Interviewer: This site on an archaeal GRAM domain-containing protein mixes aromatic and aliphatic side chains with charged ones. How does a nanobody cover the greasy parts without stranding a charge away from water or a partner?

The target sequence is: MKRVLPKGERLIMESWCKYIGGHSKLKERASGFLLLTNKRIVFESLVGAPFSKRPEVTMDIPLYAVKEMKLLEPGFIRKSVLTIVYVSPKESSKEEPSFLVKDYEGWVNALNKIKLGGISLV

The starting nanobody is: QVQLQESGGGLVQAGGSLRLSCAASGNLSGLVDMGWYRQAPGKERELVAGIDDDGRTNYADSVKGRFTISRDNAKNTVYLQMNSLKPEDTAVYYCAVEIYRRGRGFIPIIYWGQGTQVTVSS

A model of the two together, with the target as the first chain:
Amino acid sequence: MKRVLPKGERLIMESWCKYIGGHSKLKERASGFLLLTNKRIVFESLVGAPFSKRPEVTMDIPLYAVKEMKLLEPGFIRKSVLTIVYVSPKESSKEEPSFLVKDYEGWVNALNKIKLGGISLV
Amino acid sequence: QVQLQESGGGLVQAGGSLRLSCAASGNLSGLVDMGWYRQAPGKERELVAGIDDDGRTNYADSVKGRFTISRDNAKNTVYLQMNSLKPEDTAVYYCAVEIYRRGRGFIPIIYWGQGTQVTVSS
Repeated sequence: MKRVLPKGERLIMESWCKYIGGHSKLKERASGFLLLTNKRIVFESLVGAPFSKRPEVTMDIPLYAVKEMKLLEPGFIRKSVLTIVYVSPKESSKEEPSFLVKDYEGWVNALNKIKLGGISLV
Repeated sequence: QVQLQESGGGLVQAGGSLRLSCAASGNLSGLVDMGWYRQAPGKERELVAGIDDDGRTNYADSVKGRFTISRDNAKNTVYLQMNSLKPEDTAVYYCAVEIYRRGRGFIPIIYWGQGTQVTVSS
């Protein structure tokens, strides 16, 4: 099953990730893929038990809703953490999902391409 | 290109124990579920136990409380500890690895071992 992006939308970055909390409607940790396009940030969660998993889009965040993105540099043991602070357009709620990600430098480069105000590199 | 090497099968008396091992090698890039299926003569292959990258597990009802799955990520090896074995557990046990790789869509790939016979005598 391949992704099809709408016309004019381009994939900028895709990373394996683990969602570790911070969204009011998503209480449990989950592994999956975090995608950055020129228009939005999408979390594709692998929902279900081992060998019964399905991809499910559990977050779809338009870039205009993003207030801040915080990318924590990895330590000797800990992985990079990307936190996305946004206000949900539909529910007007402030959300701050956090993700463990690999490839810190790849994310630094990707975030520089989208020129959002409020990006914090920690 | 993933190869699976199973070991640990054999003949055991009812009430006994066996430990199955499966070492995976090759391209394991992705989000990886590891586990065990079994197939008895005249029956369909069924999931026995699975474990994902997060350590989340899944067991068939018929083996809950008797079988324990674990994995050693440093060795890319999955284990199935089978206790309190019953004649109904007699089957060929297959190691399975399911990998979700990066791309524009999820295309899960499943790899199978050659199988190891487990025979439980009364």

Designer: Every structure and binding effect here comes from computation, with none measured. Numbering runs sequentially along each chain and follows no antibody scheme.

In the starting model, binder Leu31 in CDR1 lies across the target strands at Trp16, Phe33 and Leu46. A target loop presents Phe51 to binder Asp33, Tyr37, Leu47, Ala96 and Glu98. In CDR2, binder Asp52 and Asp54 form salt bridges with target Lys53 and Lys18, respectively.

Interviewer: Each variant is made from the best design so far. What does Asp33Tyr do in CDR1?

Designer: It is predicted to be severely damaging. The aspartate fits against target Pro50, Phe51 and Lys53 and hydrogen-bonds to the Phe51 backbone. With tyrosine, the nanobody cannot be placed reliably, perhaps because the ring cannot reproduce that close polar fit.

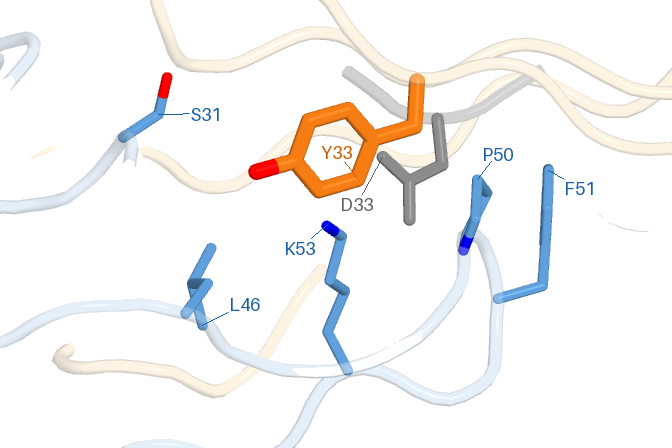
Binder Asp33Tyr is shown with the old side chain in gray, the new in orange, and target residues including Pro50, Phe51 and Lys53 in blue. In every panel, a dashed line is a polar contact in that particular model; the discussion ignores those that don't recur across predictions.

Interviewer: What about Ile51Tyr in CDR2?

Designer: Computed binding goes down. Either residue only grazes target Pro50, while binder Ser29 loses its contact with target Trp16. The effect may be indirect, through the way the binder's loops sit.

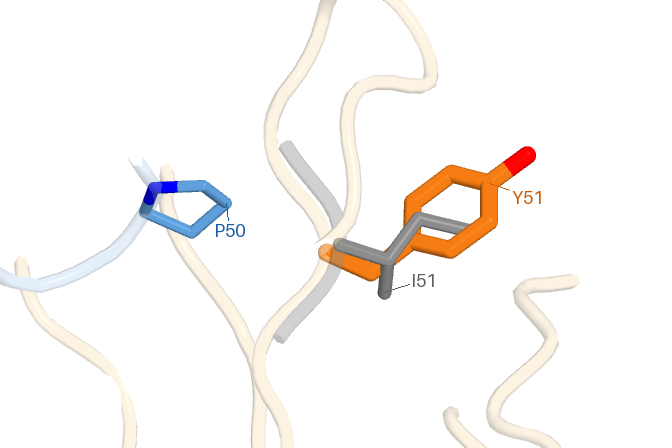
Binder Ile51Tyr is shown near target Pro50.

Interviewer: And Asn58Asp, also in CDR2?

Designer: Predicted binding is improved, and Asp58 is carried forward. It still rests against target Ala49 and Pro50, though the hydrogen bond to the Pro50 backbone disappears, as does some packing elsewhere. Binder Asp53 gains a salt bridge with target Lys18. Extra negative charge may suit this lysine-bearing surface.

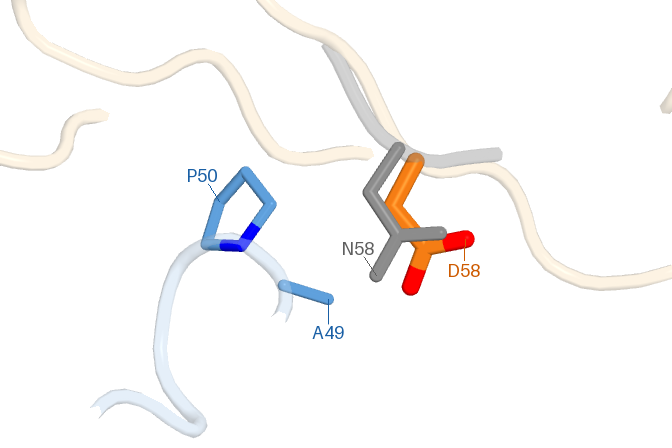
Binder Asn58Asp appears beside target Ala49 and Pro50.

Interviewer: Suppose Ser29Asp in CDR1 comes with Glu98Met in CDR3.

Designer: The modelled interaction gets stronger, making this the best design so far. Binder Ser29 only brushes target Trp16, whereas Asp29 forms a salt bridge with target Lys102. Methionine keeps the glutamate's contact with target Phe51 and offers that ring an uncharged neighbor. Both changes make chemical sense, but their contributions cannot be separated.

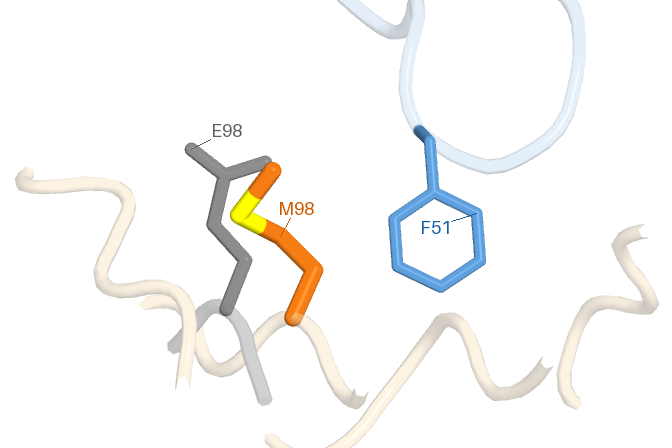
Binder Glu98Met is shown with target Phe51.

Interviewer: What if that aspartate is lengthened, with Asp29Glu?

Designer: Predicted binding is essentially unchanged, and Asp29 stays. Glutamate loses the bridge to target Lys102 and makes only glancing contact with target Trp16, which suggests that this particular bridge contributes little.

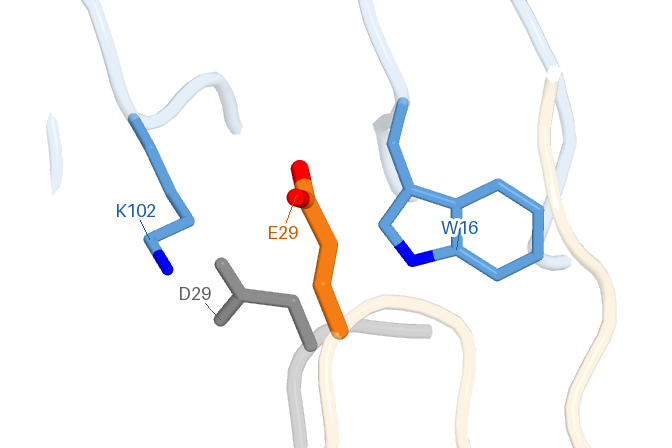
Binder Asp29Glu is drawn with target Trp16 and Lys102.

Interviewer: How does Tyr100Trp fare in CDR3?

Designer: This variant is expected to be a weaker binder. Tyrosine lies against target Trp16 and Leu46, while tryptophan meets Phe33, Leu46 and Lys53. Some contacts appear elsewhere, but binder Phe106 loses target Phe33 and Leu46, and binder Asp53 loses its bridge to target Lys18. The larger ring may displace its neighbors.

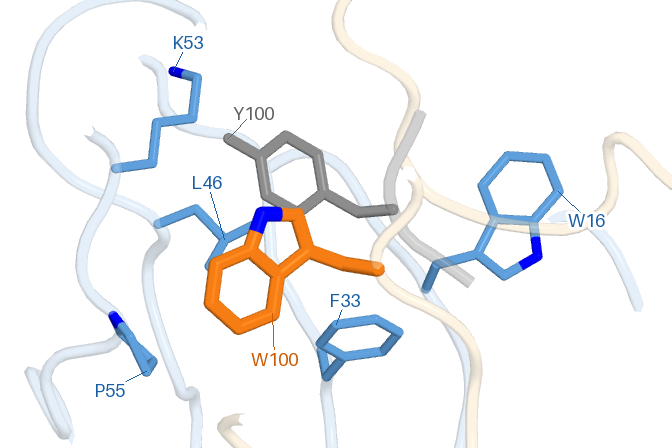
Binder Tyr100Trp is shown among target Trp16, Phe33, Leu46 and Lys53.

Interviewer: Take Gly35Leu in CDR1 with Phe106Lys in CDR3.

Designer: Computed binding drops sharply, and no dependable complex emerges. Binder Gly35 sits at the edge of target Phe51, where leucine might not fit. Binder Phe106 covers a largely hydrophobic target patch including Trp16, Phe33 and Leu46, which lysine might suit poorly. Either replacement could be responsible.

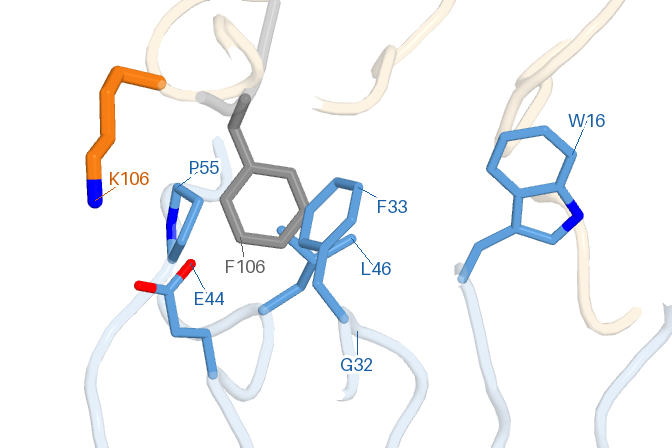
Binder Phe106Lys appears with target Trp16, Phe33, Glu44, Leu46 and Pro55.

Interviewer: What does Asp33Tyr do now that the binder carries Asp29, Asp58 and Met98?

Designer: It is again predicted to be highly damaging. Binder Asp33 still hydrogen-bonds to the backbone of target Phe51, and tyrosine again leaves the binding arrangement uncertain. The changes elsewhere do not appear to relax this position.

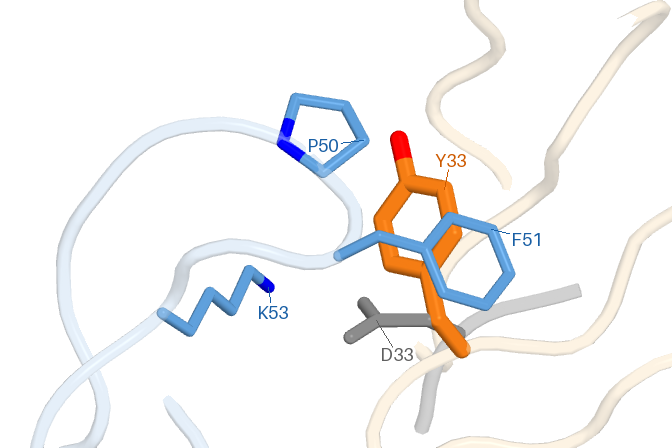
Binder Asp33Tyr is drawn beside target Pro50, Phe51 and Lys53.

Interviewer: And Asp33Glu together with Tyr100Phe?

Designer: Predicted binding is reduced. Glutamate keeps the aspartate's contacts and adds a salt bridge with target Lys53. Phenylalanine keeps target Leu46 but trades Trp16 for Lys53, and binder Ile110 comes away from target Phe51. These contacts do not clearly explain the decline.

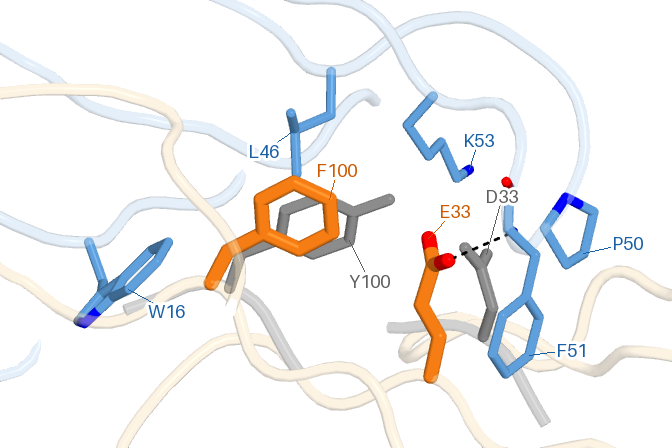
Binder Asp33Glu and Tyr100Phe are shown with target Trp16, Leu46, Pro50, Phe51 and Lys53.

Interviewer: What happens with Gly35Ile in CDR1 and Asp54Gly in CDR2?

Designer: The modelled interaction gets much weaker, with no trustworthy placement of the binder. Removing Asp54 takes away a carboxylate that pairs with target Lys18 and Arg29, while isoleucine may crowd target Phe51. Both variants that enlarge binder Gly35 fare badly, though neither isolates it.

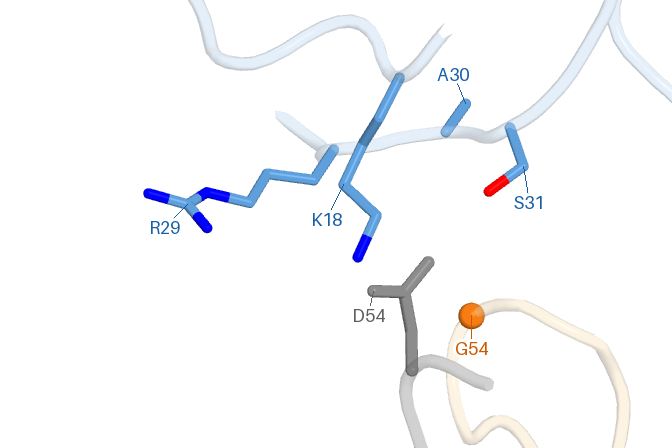
Binder Asp54Gly appears near target Lys18, Arg29 and Ser31.

Interviewer: How about Thr57Tyr in CDR2, paired with Tyr100Phe?

Designer: The pair is predicted to be tolerated, without gain, and is not kept. Binder position 57 only skims target Pro50 either way, and phenylalanine retains the tyrosine's contacts with target Trp16 and Leu46. The hydroxyl seems dispensable here, which hints that Asp33Glu is the costly half of the earlier pair.

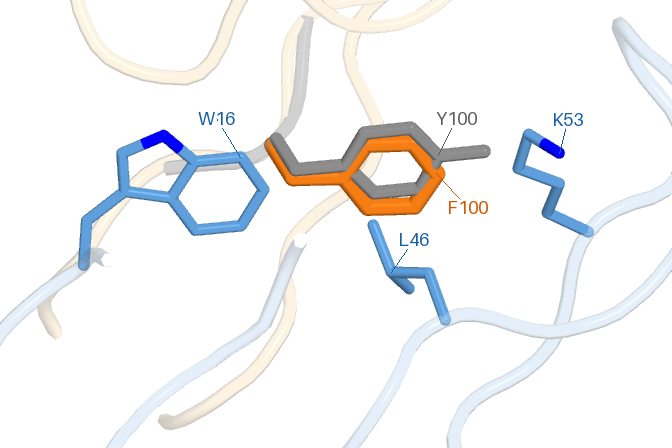
Binder Tyr100Phe is shown with target Trp16, Leu46 and Lys53.

Interviewer: What does Val32Trp do in CDR1?

Designer: Computed binding stays about level, so valine remains. It touches target Trp16 and Lys53, whereas tryptophan finds no consistent partner. New contacts may compensate: binder Asp54 hydrogen-bonds to the backbone of target Ser31, and binder Phe106 reaches target Arg54.

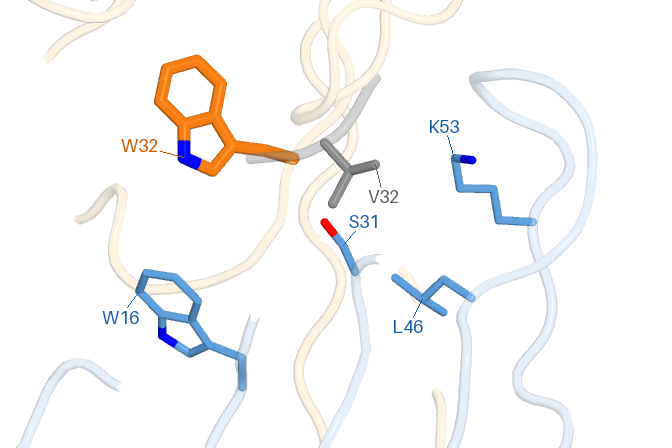
Binder Val32Trp is drawn with target Trp16, Ser31, Leu46 and Lys53.

Interviewer: And the neighboring replacements Asp33Trp and Met34Lys?

Designer: This is expected to be a far weaker binder, and its position on the target is unresolved. Tryptophan removes the aspartate that engages the target's Phe51 loop. Binder Met34 has little contact with that loop, but this position usually faces a nanobody's core, where lysine would be costly. Both may contribute.

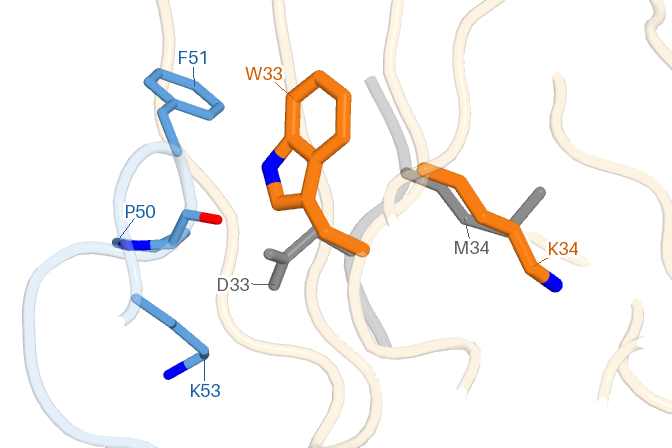
Binder Asp33Trp and Met34Lys appear beside target Pro50, Phe51 and Lys53.

Interviewer: What about Asp33Leu alone?

Designer: Predicted binding is greatly reduced. Leucine keeps contact with target Lys53 but loses Pro50, Phe51 and the backbone hydrogen bond. Binder Ile110 also loses target Phe51. Since leucine is fairly close to aspartate in shape, this position probably needs polarity as well as modest size.

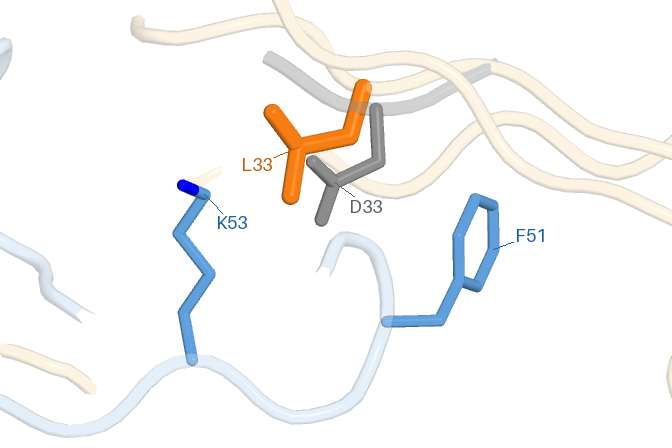
Binder Asp33Leu is shown near target Phe51 and Lys53, with the old binder laid onto the new pose.

Interviewer: What comes of Gly30Arg in CDR1?

Designer: It is predicted to be advantageous and gives the best design so far. Glycine hardly reaches target Trp16, while arginine lies against both Trp16 and Phe33. Its long chain and flat, charged tip suit aromatic rings, which may explain the gain.

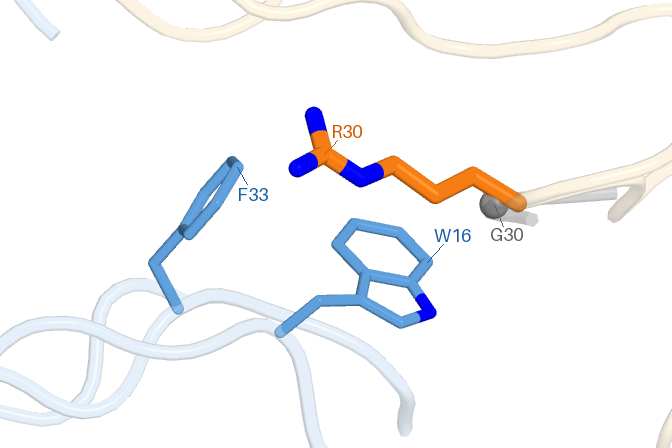
Binder Gly30Arg is drawn with target Trp16 and Phe33.

Interviewer: And Arg56Gly in CDR2?

Designer: The modelled interaction gets weaker, so Arg56 stays. Although close to the like charge of target Lys53, the arginine forms a salt bridge with target Glu28 and hydrogen-bonds to the backbone of target Arg29. Glycine leaves only a faint contact with target Pro50. The lost interactions apparently outweigh any relief from repulsion.

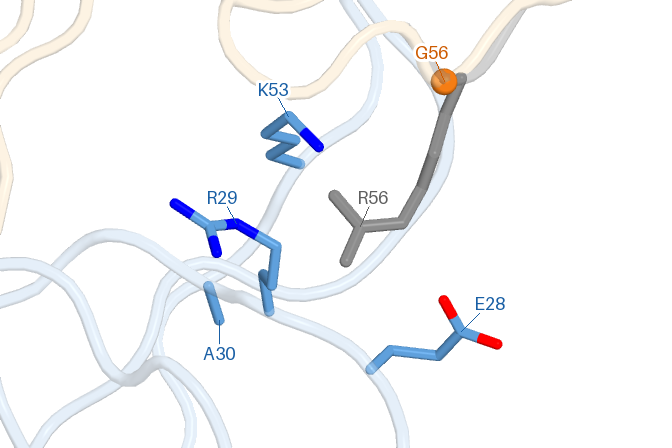
Binder Arg56Gly appears with target Glu28, Arg29 and Lys53.

Interviewer: What if Arg30Gly is combined with Phe106His?

Designer: Computed binding goes up, and both replacements are carried forward. The nanobody shifts on the target. Its His106 touches target Met1 in place of the hydrophobic patch that phenylalanine covers, and Gly30 gives up the arginine's aromatic packing. Meanwhile binder Leu31 gains target Trp16 and Ser31, and binder Asp29 hydrogen-bonds to that tryptophan.

Restoring glycine leaves Phe106His as the only difference from the design that precedes Gly30Arg, so histidine accounts for the gain over that design. It may work by letting CDR1 settle differently.

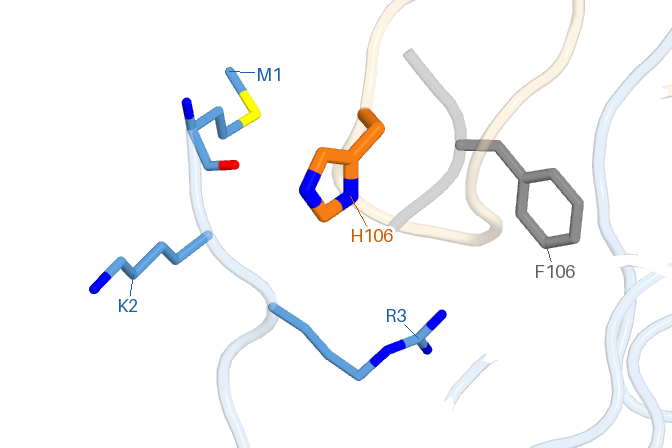
Binder Phe106His is shown near target Met1, Lys2 and Arg3, with the old binder laid onto the new pose.

Interviewer: How do Leu31Val in CDR1 and Gly50Glu in CDR2 fare?

Designer: Together they are predicted to be very damaging and are not kept. Valine retains the leucine's contacts except target Gly32. Glutamate presses against target Pro50 and Phe51, which glycine scarcely meets, while binder Asp33 loses the proline and binder Tyr37 loses the phenylalanine. Crowding at this loop may outweigh the polar contacts gained elsewhere, but neither replacement is isolated.

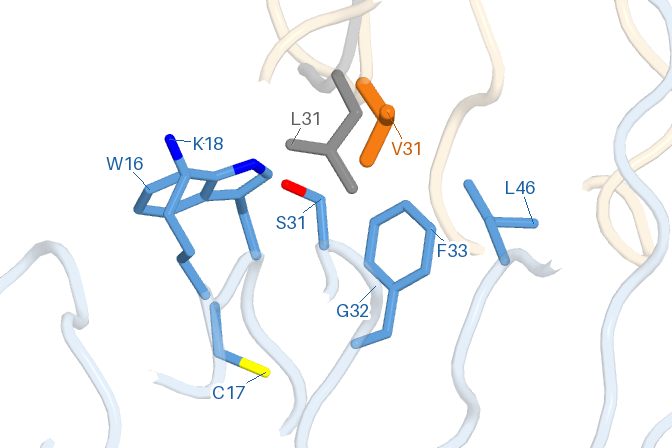
Binder Leu31Val is drawn among target Trp16, Ser31, Gly32, Phe33 and Leu46.

Interviewer: Which design is best overall?

Designer: The one carrying Ser29Asp, Asn58Asp, Glu98Met and Phe106His. It is expected to be a much stronger binder than the start, and its interface is predicted with confidence.

Its sequence is: QVQLQESGGGLVQAGGSLRLSCAASGNLDGLVDMGWYRQAPGKERELVAGIDDDGRTDYADSVKGRFTISRDNAKNTVYLQMNSLKPEDTAVYYCAVMIYRRGRGHIPIIYWGQGTQVTVSS

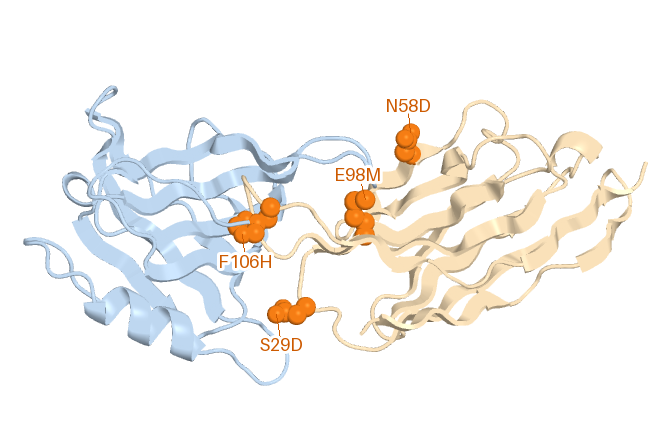
The whole final complex is shown with the target in pale blue, the binder in pale orange, and side chains that differ from the start as orange spheres.

Interviewer: So what does this target want from a binder?

Designer: The predictions favor a mostly hydrophobic surround for target Phe51, supplied by binder Tyr37, Leu47, Ala96, Met98 and Ile110, with the short, polar Asp33 bonding to that loop's backbone. On the target strands, they favor aliphatic Leu31 and a single aromatic ring at binder position 100. Acidic binder residues 52, 53 and 54 meet target Lys53 and Lys18, and the binder does better with aspartate than asparagine at 58, and with arginine than glycine at 56. Either acid serves at binder position 29. Arg30 and His106 each help the binder in the models, but their combination is untested.

The predictions argue against aromatic or greasy residues at binder position 33, tyrosine at 51 and tryptophan at 100. More tentatively, because the evidence comes from paired replacements, they favor keeping glycine at binder positions 35 and 50, leaving room for the target's Phe51 loop.